The starting design is a nanobody that lays its CDR3 loop along an exposed strand of the target, an autophagy-related protein from Blepharisma stoltei. Every structure and binding outcome here is computed, and none has been measured.

Target sequence: MMEFKKEMPEFETRRLEANRLLEVHPTKLPIIVEPISSKNNAYGFIQNRFLVPKNYTFHEFIFHLRRRLELDRTDALYVLVSQKHLPALDRNMISVYGEFQDPDGFLYVNYSSEAILG

Starting nanobody: QVQLQESGGGLVQAGGSLRLSCAASGSVSSLELMGWYRQAPGKEREFVAGISSDGTTHYADSVKGRFTISRDNDTVYLQMNSLKPEDTAVYYCAASLFYFPNPSDFGSYWGQGTQVTVSS

Co-folded model of the target and the binder:
Amino acid sequence: MMEFKKEMPEFETRRLEANRLLEVHPTKLPIIVEPISSKNNAYGFIQNRFLVPKNYTFHEFIFHLRRRLELDRTDALYVLVSQKHLPALDRNMISVYGEFQDPDGFLYVNYSSEAILG
Amino acid sequence: QVQLQESGGGLVQAGGSLRLSCAASGSVSSLELMGWYRQAPGKEREFVAGISSDGTTHYADSVKGRFTISRDNDTVYLQMNSLKPEDTAVYYCAASLFYFPNPSDFGSYWGQGTQVTVSS
């Protein structure tokens, strides 16, 4: 179970929270960011709950994620949306959210320091 | 759901100091962002300072070097030194469970506000 889903295990509670966030912050999107595996998390813990502007590109979101993880330009970062997709970097986050949001209303993004192995 | 309780406001002469406190309670996961906004009469509410769960601090330019934000779990403090009449405002504690890449717009939960008045 993902760390966020452990903290808020009831689907309906997560759905209501996502709806509330979209109402309170209509220019933002609720994103959950977690390592692919806690055992392979070389980058340490970060806060996994993000609200990002709808008009960010995926590239801009990744830039902020790298800064949050304290990565320099040479550190590898592999990212999957909805556990298996890598959106084009120039897509707006509203488009990514619309295509890949979870039924609970959050967009789930996973990261790794290692190449993603299928 | 999250309740924020502010304290520490009051009247002080220019050049003086005040320390604001805000305690959070309620049934939530750990708060990611806590901080302070202020609103002077007839003005829009503005960001003052924020602190994330990892201790990273952010300040509005108008308060850098004079204000210090700190945090102990779900209690946030604002030490305000070298106060000026233009610092007069209602100060609101704010918090969010979520990280905002631009911290100047993070308020998801709000306190009732505490008045700070700086006399010349």

Residues are numbered sequentially along each chain, without an antibody numbering scheme. In CDR3, the nanobody's Y99 pairs backbone to backbone with target R49 and L51. Beside it, F98 nestles among target L21, R49, F50, L51 and F106, while F100 lies against target H25, K28 and L51, and P101 against target V52, Y56 and H64. Further along, the nanobody's D105 forms a salt bridge with target K28, and S108 hydrogen-bonds to target H25.

The other loops reach the target too: E32 in CDR1 and D54 in CDR2 both form salt bridges with its R68. Each mutant below is made from the running best and compared with it, beginning with this design.

Will the target be bound less tightly after D54W+Y99D?

Prediction: Yes, less tightly. The mutant cannot be placed reliably on the target. The nanobody's D54 had paired with target R68, and Y99 had rested against target F50 and R68. Removing the salt bridge or swapping a ring for a small acid could each be costly, but the two effects can't be separated here.

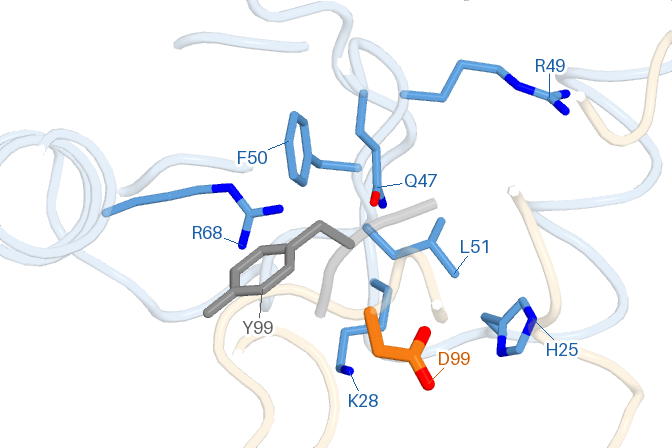
Y99D near target R49, F50, L51 and R68, with the old side chain gray, the new one orange and target residues blue. Dashes in these pictures mark polar contacts in a single prediction; a bond that most other predictions lack is treated as absent in the text.

Real talk, is L97S bad news for binding?

Prediction: No, it's neutral news. In CDR3, L97 makes backbone hydrogen bonds with target Q47 and R49, whereas serine only grazes R49. Those bonds and the leucine side chain apparently add little in this setting. The starting design stays.

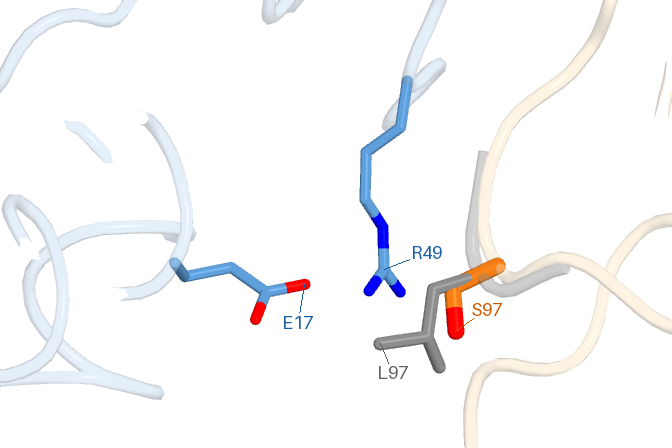
L97S with target E17 and R49.

Is the F106W mutant worth pursuing for binding?

Prediction: No, it binds worse. This is the nanobody's own F106, in CDR3, which only brushes target H25. With tryptophan there, no dependable complex emerges. So faint a contact doesn't explain the loss, though a larger ring might disturb the shape of the loop.

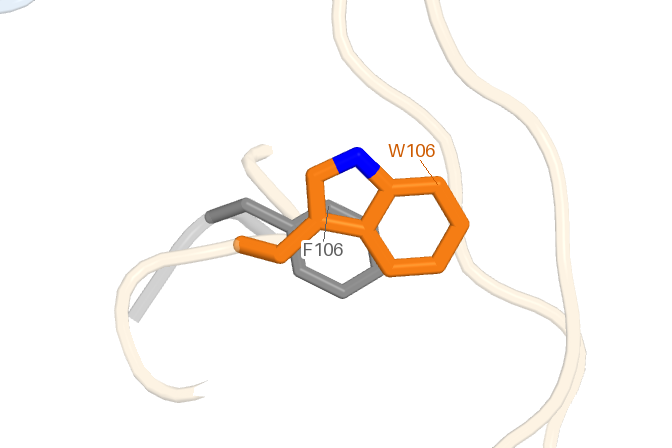
F106W in the nanobody, with no target residue close enough to draw.

Can the F100N mutant out-bind the running best?

Prediction: No, it roughly ties. The phenylalanine had spread across target H25, K28 and L51. Asparagine touches just K28 but hydrogen-bonds to it, while the nanobody's L97 loses its bond to target Q47. The new polar contact may offset the lost packing. The mutation is not kept.

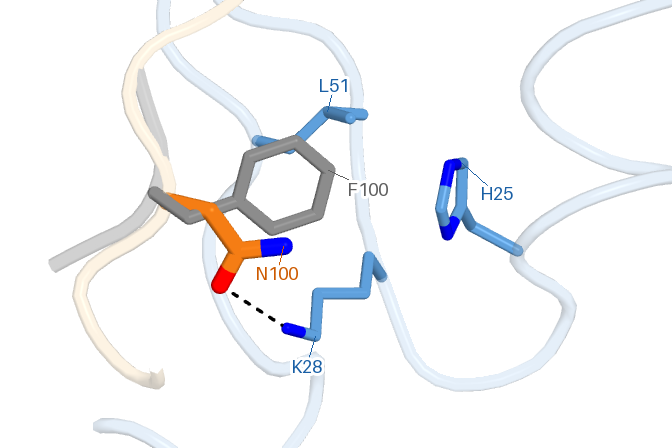
F100N with target H25, K28 and L51.

Would S52D+F98Q hurt how this binder sticks to the target?

Prediction: Yes, it should hurt. The model finds no convincing way to seat this mutant. S52, in CDR2, had no lasting target contact, but F98 had filled the largely hydrophobic pocket around target L21, F50 and L51. Polar glutamine is a plausible misfit there, although the new acid at 52 could share the blame.

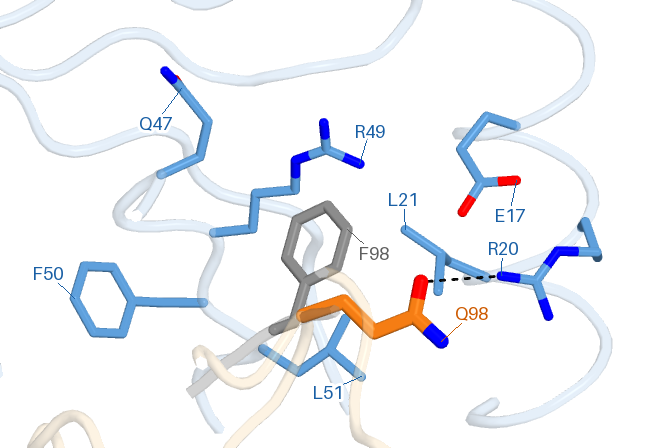
F98Q among target L21, R49, F50 and L51.

Will the target be held less tightly after S29F+F98Y?

Prediction: No, more tightly. In CDR1, S29 had no stable contact, and phenylalanine now reaches target E7 and M8. Y98 keeps the old ring's pocket contacts and adds target E17, which it both touches and hydrogen-bonds. The nanobody's E32 and L97 let go of target Q47.

Either mutation could supply the gain, since one covers new surface and the other adds a polar partner at the pocket's edge. Both go into the new running best.

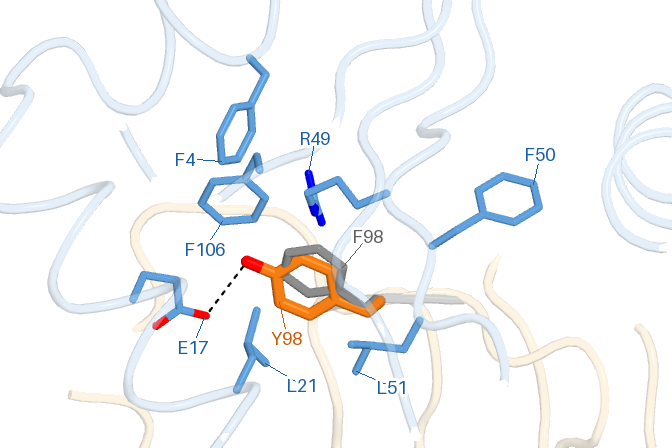
F98Y with target E17, L21, R49, F50, L51 and F106.

Is Y99W bad news for binding?

Prediction: No, it makes little difference. Tryptophan preserves the backbone pairing and the contacts with target F50 and R68, and extends to H64. Elsewhere, the nanobody's F29 picks up target R49 and E32 regains target Q47, but S53 loses a hydrogen bond to target R68. There seems to be room for a bigger ring but no net reward, so Y99 stays.

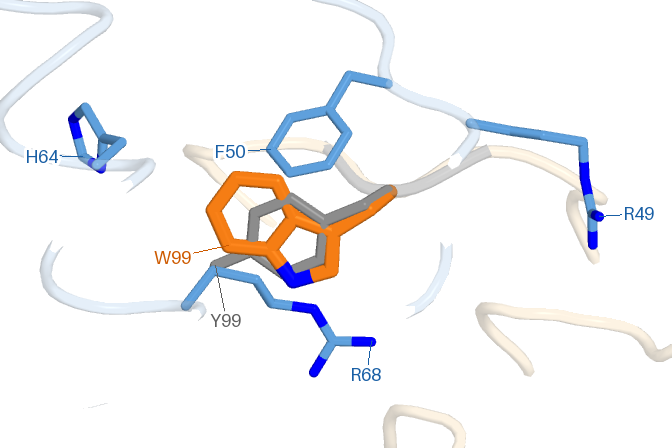
Y99W beside target F50, H64 and R68.

Is S108D worth pursuing for binding?

Prediction: Yes, it binds better. Serine at this CDR3 position offered a hydrogen bond to target H25. Aspartate keeps that bond, sits more snugly against H25 and adds a salt bridge to R20 on a target helix. The nanobody's F29 also gains contact with target F4. A short acid looks well matched to this basic patch, and D108 joins the running best.

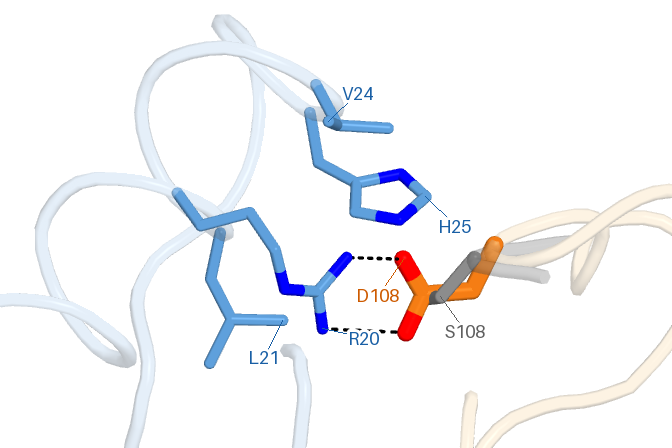
S108D facing target R20, V24 and H25.

Can the Y99M mutant out-bind the running best?

Prediction: No, it falls short. Methionine retains the backbone pairing and still touches target F50 and R68, but the nanobody's E32 loses its salt bridge to R68. Since tyrosine and tryptophan fare alike, a flat ring may hold that arginine in place better than a flexible chain does.

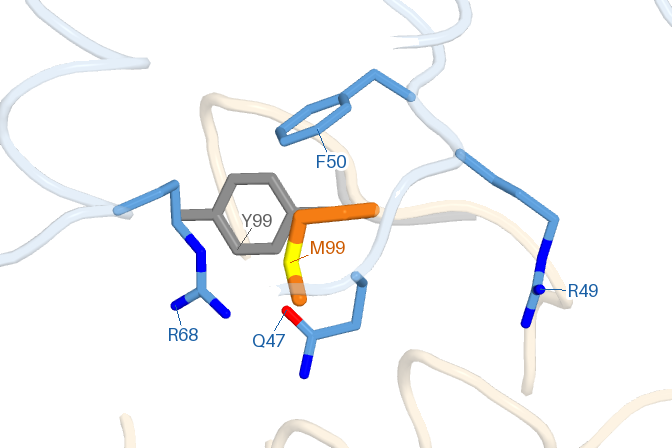
Y99M with target R49, F50 and R68.

Would L97S hurt how the current binder sticks to the target?

Prediction: No, it should help, actually. Leucine and serine both make the backbone hydrogen bond to target R49, so the contacts don't explain the gain. The same mutation was neutral in the starting design, where serine barely reached R49, which suggests that its value depends on the changes made since. S97 is carried forward.

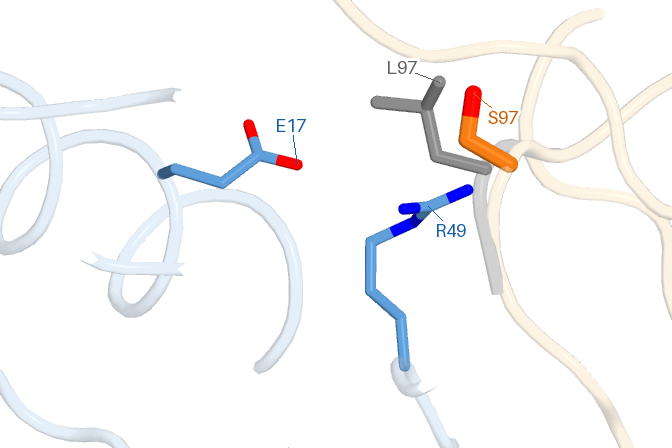
L97S beside target E17 and R49.

Will the target be bound less tightly after F29S+D108S?

Prediction: Yes, much less tightly. F29 had covered target F4, E7, M8 and R49, and serine holds none of them. At 108, the salt bridge and hydrogen bond give way to glancing contact with target R20 and H25.

The nanobody's S30 and S97 also lose their backbone bonds to target R49, and Y98 eases away from target E17. E32 regaining target Q47 evidently does little to compensate. Both reversions are dropped.

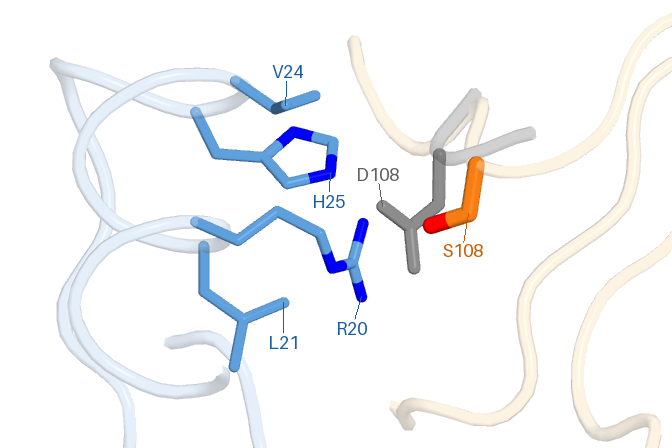
D108S near target R20 and H25.

Is F29S by itself bad news for binding?

Prediction: Yes, binding suffers, though less than with the double reversion. Serine again abandons the patch around target F4 and M8. The nanobody's S30 and S97 lose their backbone bonds to target R49 and P101 slips off target P53, while E32 returns to target Q47. A hydrophobic side chain at 29 seems to steady the interface beyond its own contacts, and F29 stays.

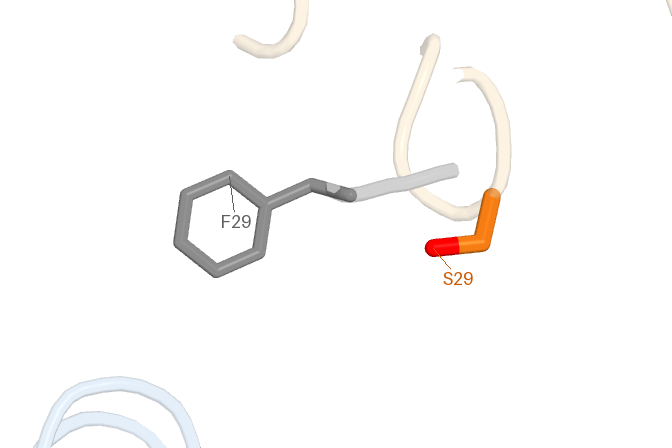
F29S, with the old binder overlaid on the new pose and no target residue near enough to draw.

Is the D108M mutant worth pursuing for binding?

Prediction: No, it binds far worse. Methionine only skims target R20, L21 and H25, replacing neither the salt bridge nor the hydrogen bond. The nanobody's Y109 also loses its packing against target R20, and Y98 its packing against target E17. A long nonpolar chain appears to be a poor fit where the target offers charge and hydrogen bonding.

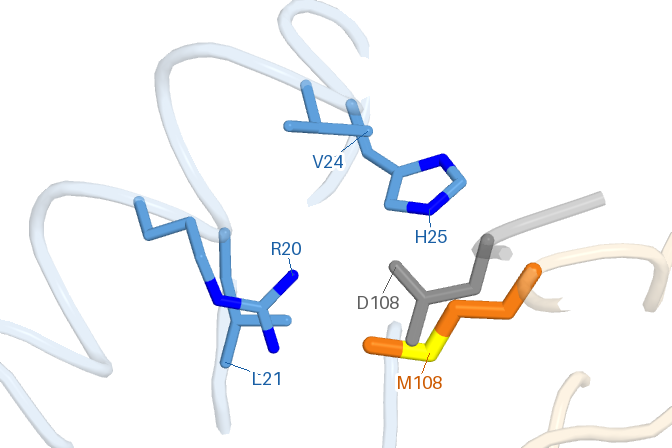
D108M with target R20, L21 and H25.

Can F29L out-bind the running best?

Prediction: Yes, it can. Leucine rests against target F4, E7, M8 and R49, just as phenylalanine did. Those contacts alone don't account for the improvement, though the smaller, branched side chain may fit more comfortably. Together with the serine result, this suggests the patch wants hydrophobic bulk without needing a ring. L29 enters the running best.

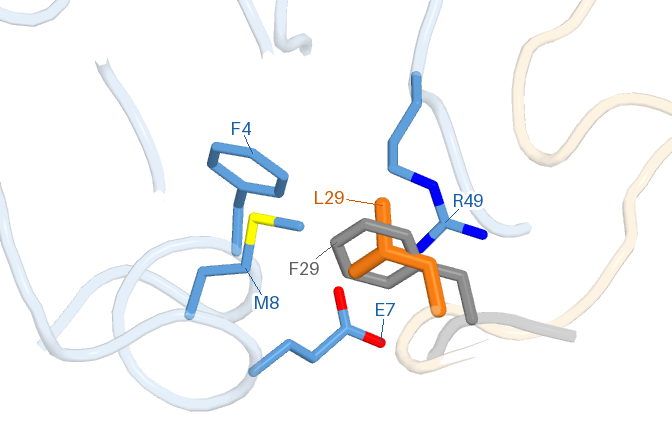
F29L against target F4, E7, M8 and R49.

Would V28I hurt how this binder sticks to the target?

Prediction: No, likely no real effect. In CDR1, valine only just reaches target E7, and the slightly longer isoleucine leans on target M8. The nanobody's L29 already covers that residue, so the extra contact may be redundant. V28 remains.

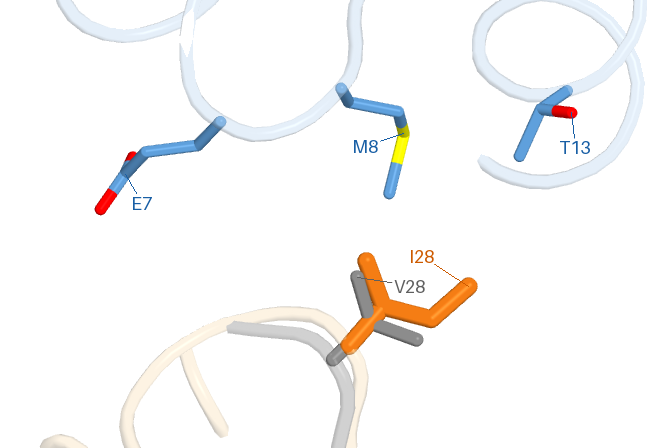
V28I near target E7 and M8.

Will the target be held less tightly after D108S alone?

Prediction: Yes, less tightly. Serine keeps the hydrogen bond to target H25 but gives up the close packing there and the salt bridge to R20, while the nanobody's E32 regains target Q47. This supports the idea that aspartate's charge matters. Serine's hydrogen bond may also explain why the drop is milder than with methionine. D108 stays.

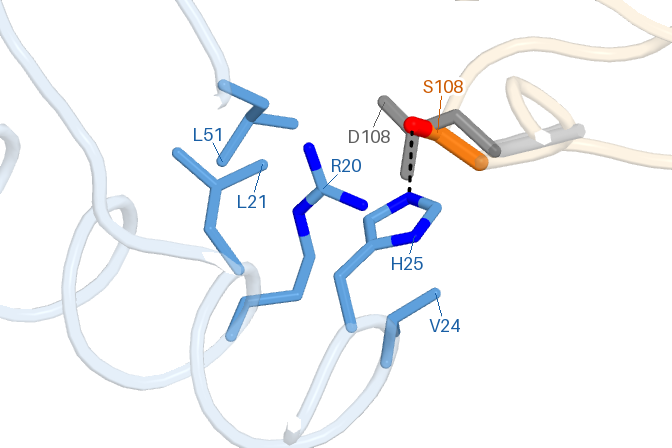
D108S with target R20, V24 and H25.

Real talk, is S52P+Y98F bad news for binding?

Prediction: Yes, binding suffers. Phenylalanine still fills the pocket, but loses both the hydrogen bond and the packing with target E17. In CDR2, proline gives up serine's faint touch on target R68 and may constrain the loop. The result fits a useful role for the tyrosine hydroxyl, without isolating it. Neither mutation is kept.

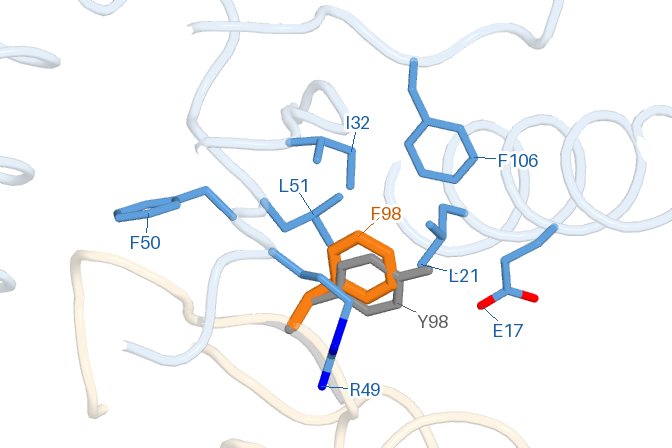
Y98F with target E17, L21, F50, L51 and F106.

Is the T56R mutant worth pursuing for binding?

Prediction: Not for binding; it's essentially unchanged. T56, in CDR2, makes no persistent contact. Arginine forms a salt bridge with target E70 but also comes close to the positively charged R68, so attraction and repulsion may cancel. The nanobody's E32 touches target Q47 again, and T56 stays.

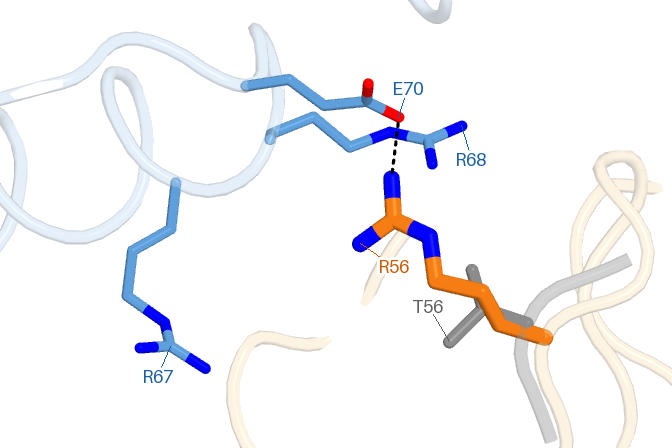
T56R near target R68 and E70.

The overall best is the design that emerged from F29L. It differs from the start by S29L+L97S+F98Y+S108D, has a confidently modelled interface and is predicted to bind far better.

Final nanobody: QVQLQESGGGLVQAGGSLRLSCAASGSVLSLELMGWYRQAPGKEREFVAGISSDGTTHYADSVKGRFTISRDNDTVYLQMNSLKPEDTAVYYCAASSYYFPNPSDFGDYWGQGTQVTVSS

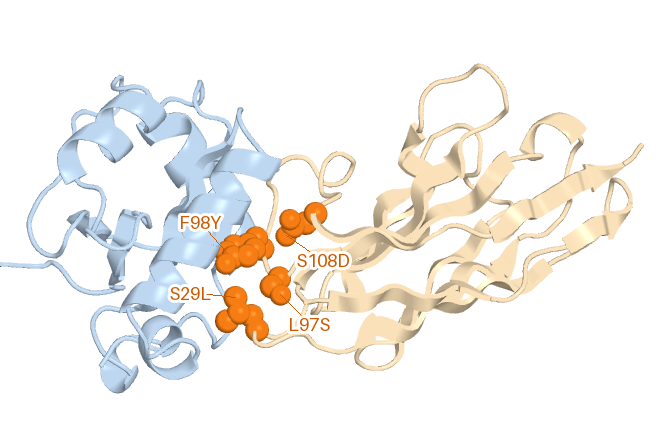
The whole final complex, with the target pale blue, the nanobody pale orange and side chains that differ from the start as orange spheres.

So what does this target want? The predictions favor a CDR3 that pairs with the target's R49 to L51 strand, with an aromatic residue at nanobody position 99 and another at 98 filling the pocket by target L21. Tyrosine at 98 also reaches target E17, though its benefit was never tested alone. Serine is favored at 97 once the other gains are in place, and 100 accepts either phenylalanine or asparagine.

On either side of that core, the predictions favor a hydrophobic residue at nanobody position 29 against target F4 and M8, with leucine the best tried, and aspartate at 108 facing target R20 and H25. The final design also keeps E32 and D54 paired with target R68, and D105 with target K28.

They argue against serine at 29, methionine or serine at 108, methionine at 99 and tryptophan at the nanobody's 106. Replacing the rings at 98 or 99 with polar side chains looks risky too, although those mutations came only in pairs. Extra contacts at the margins, such as those from positions 28 and 56, bring no predicted gain.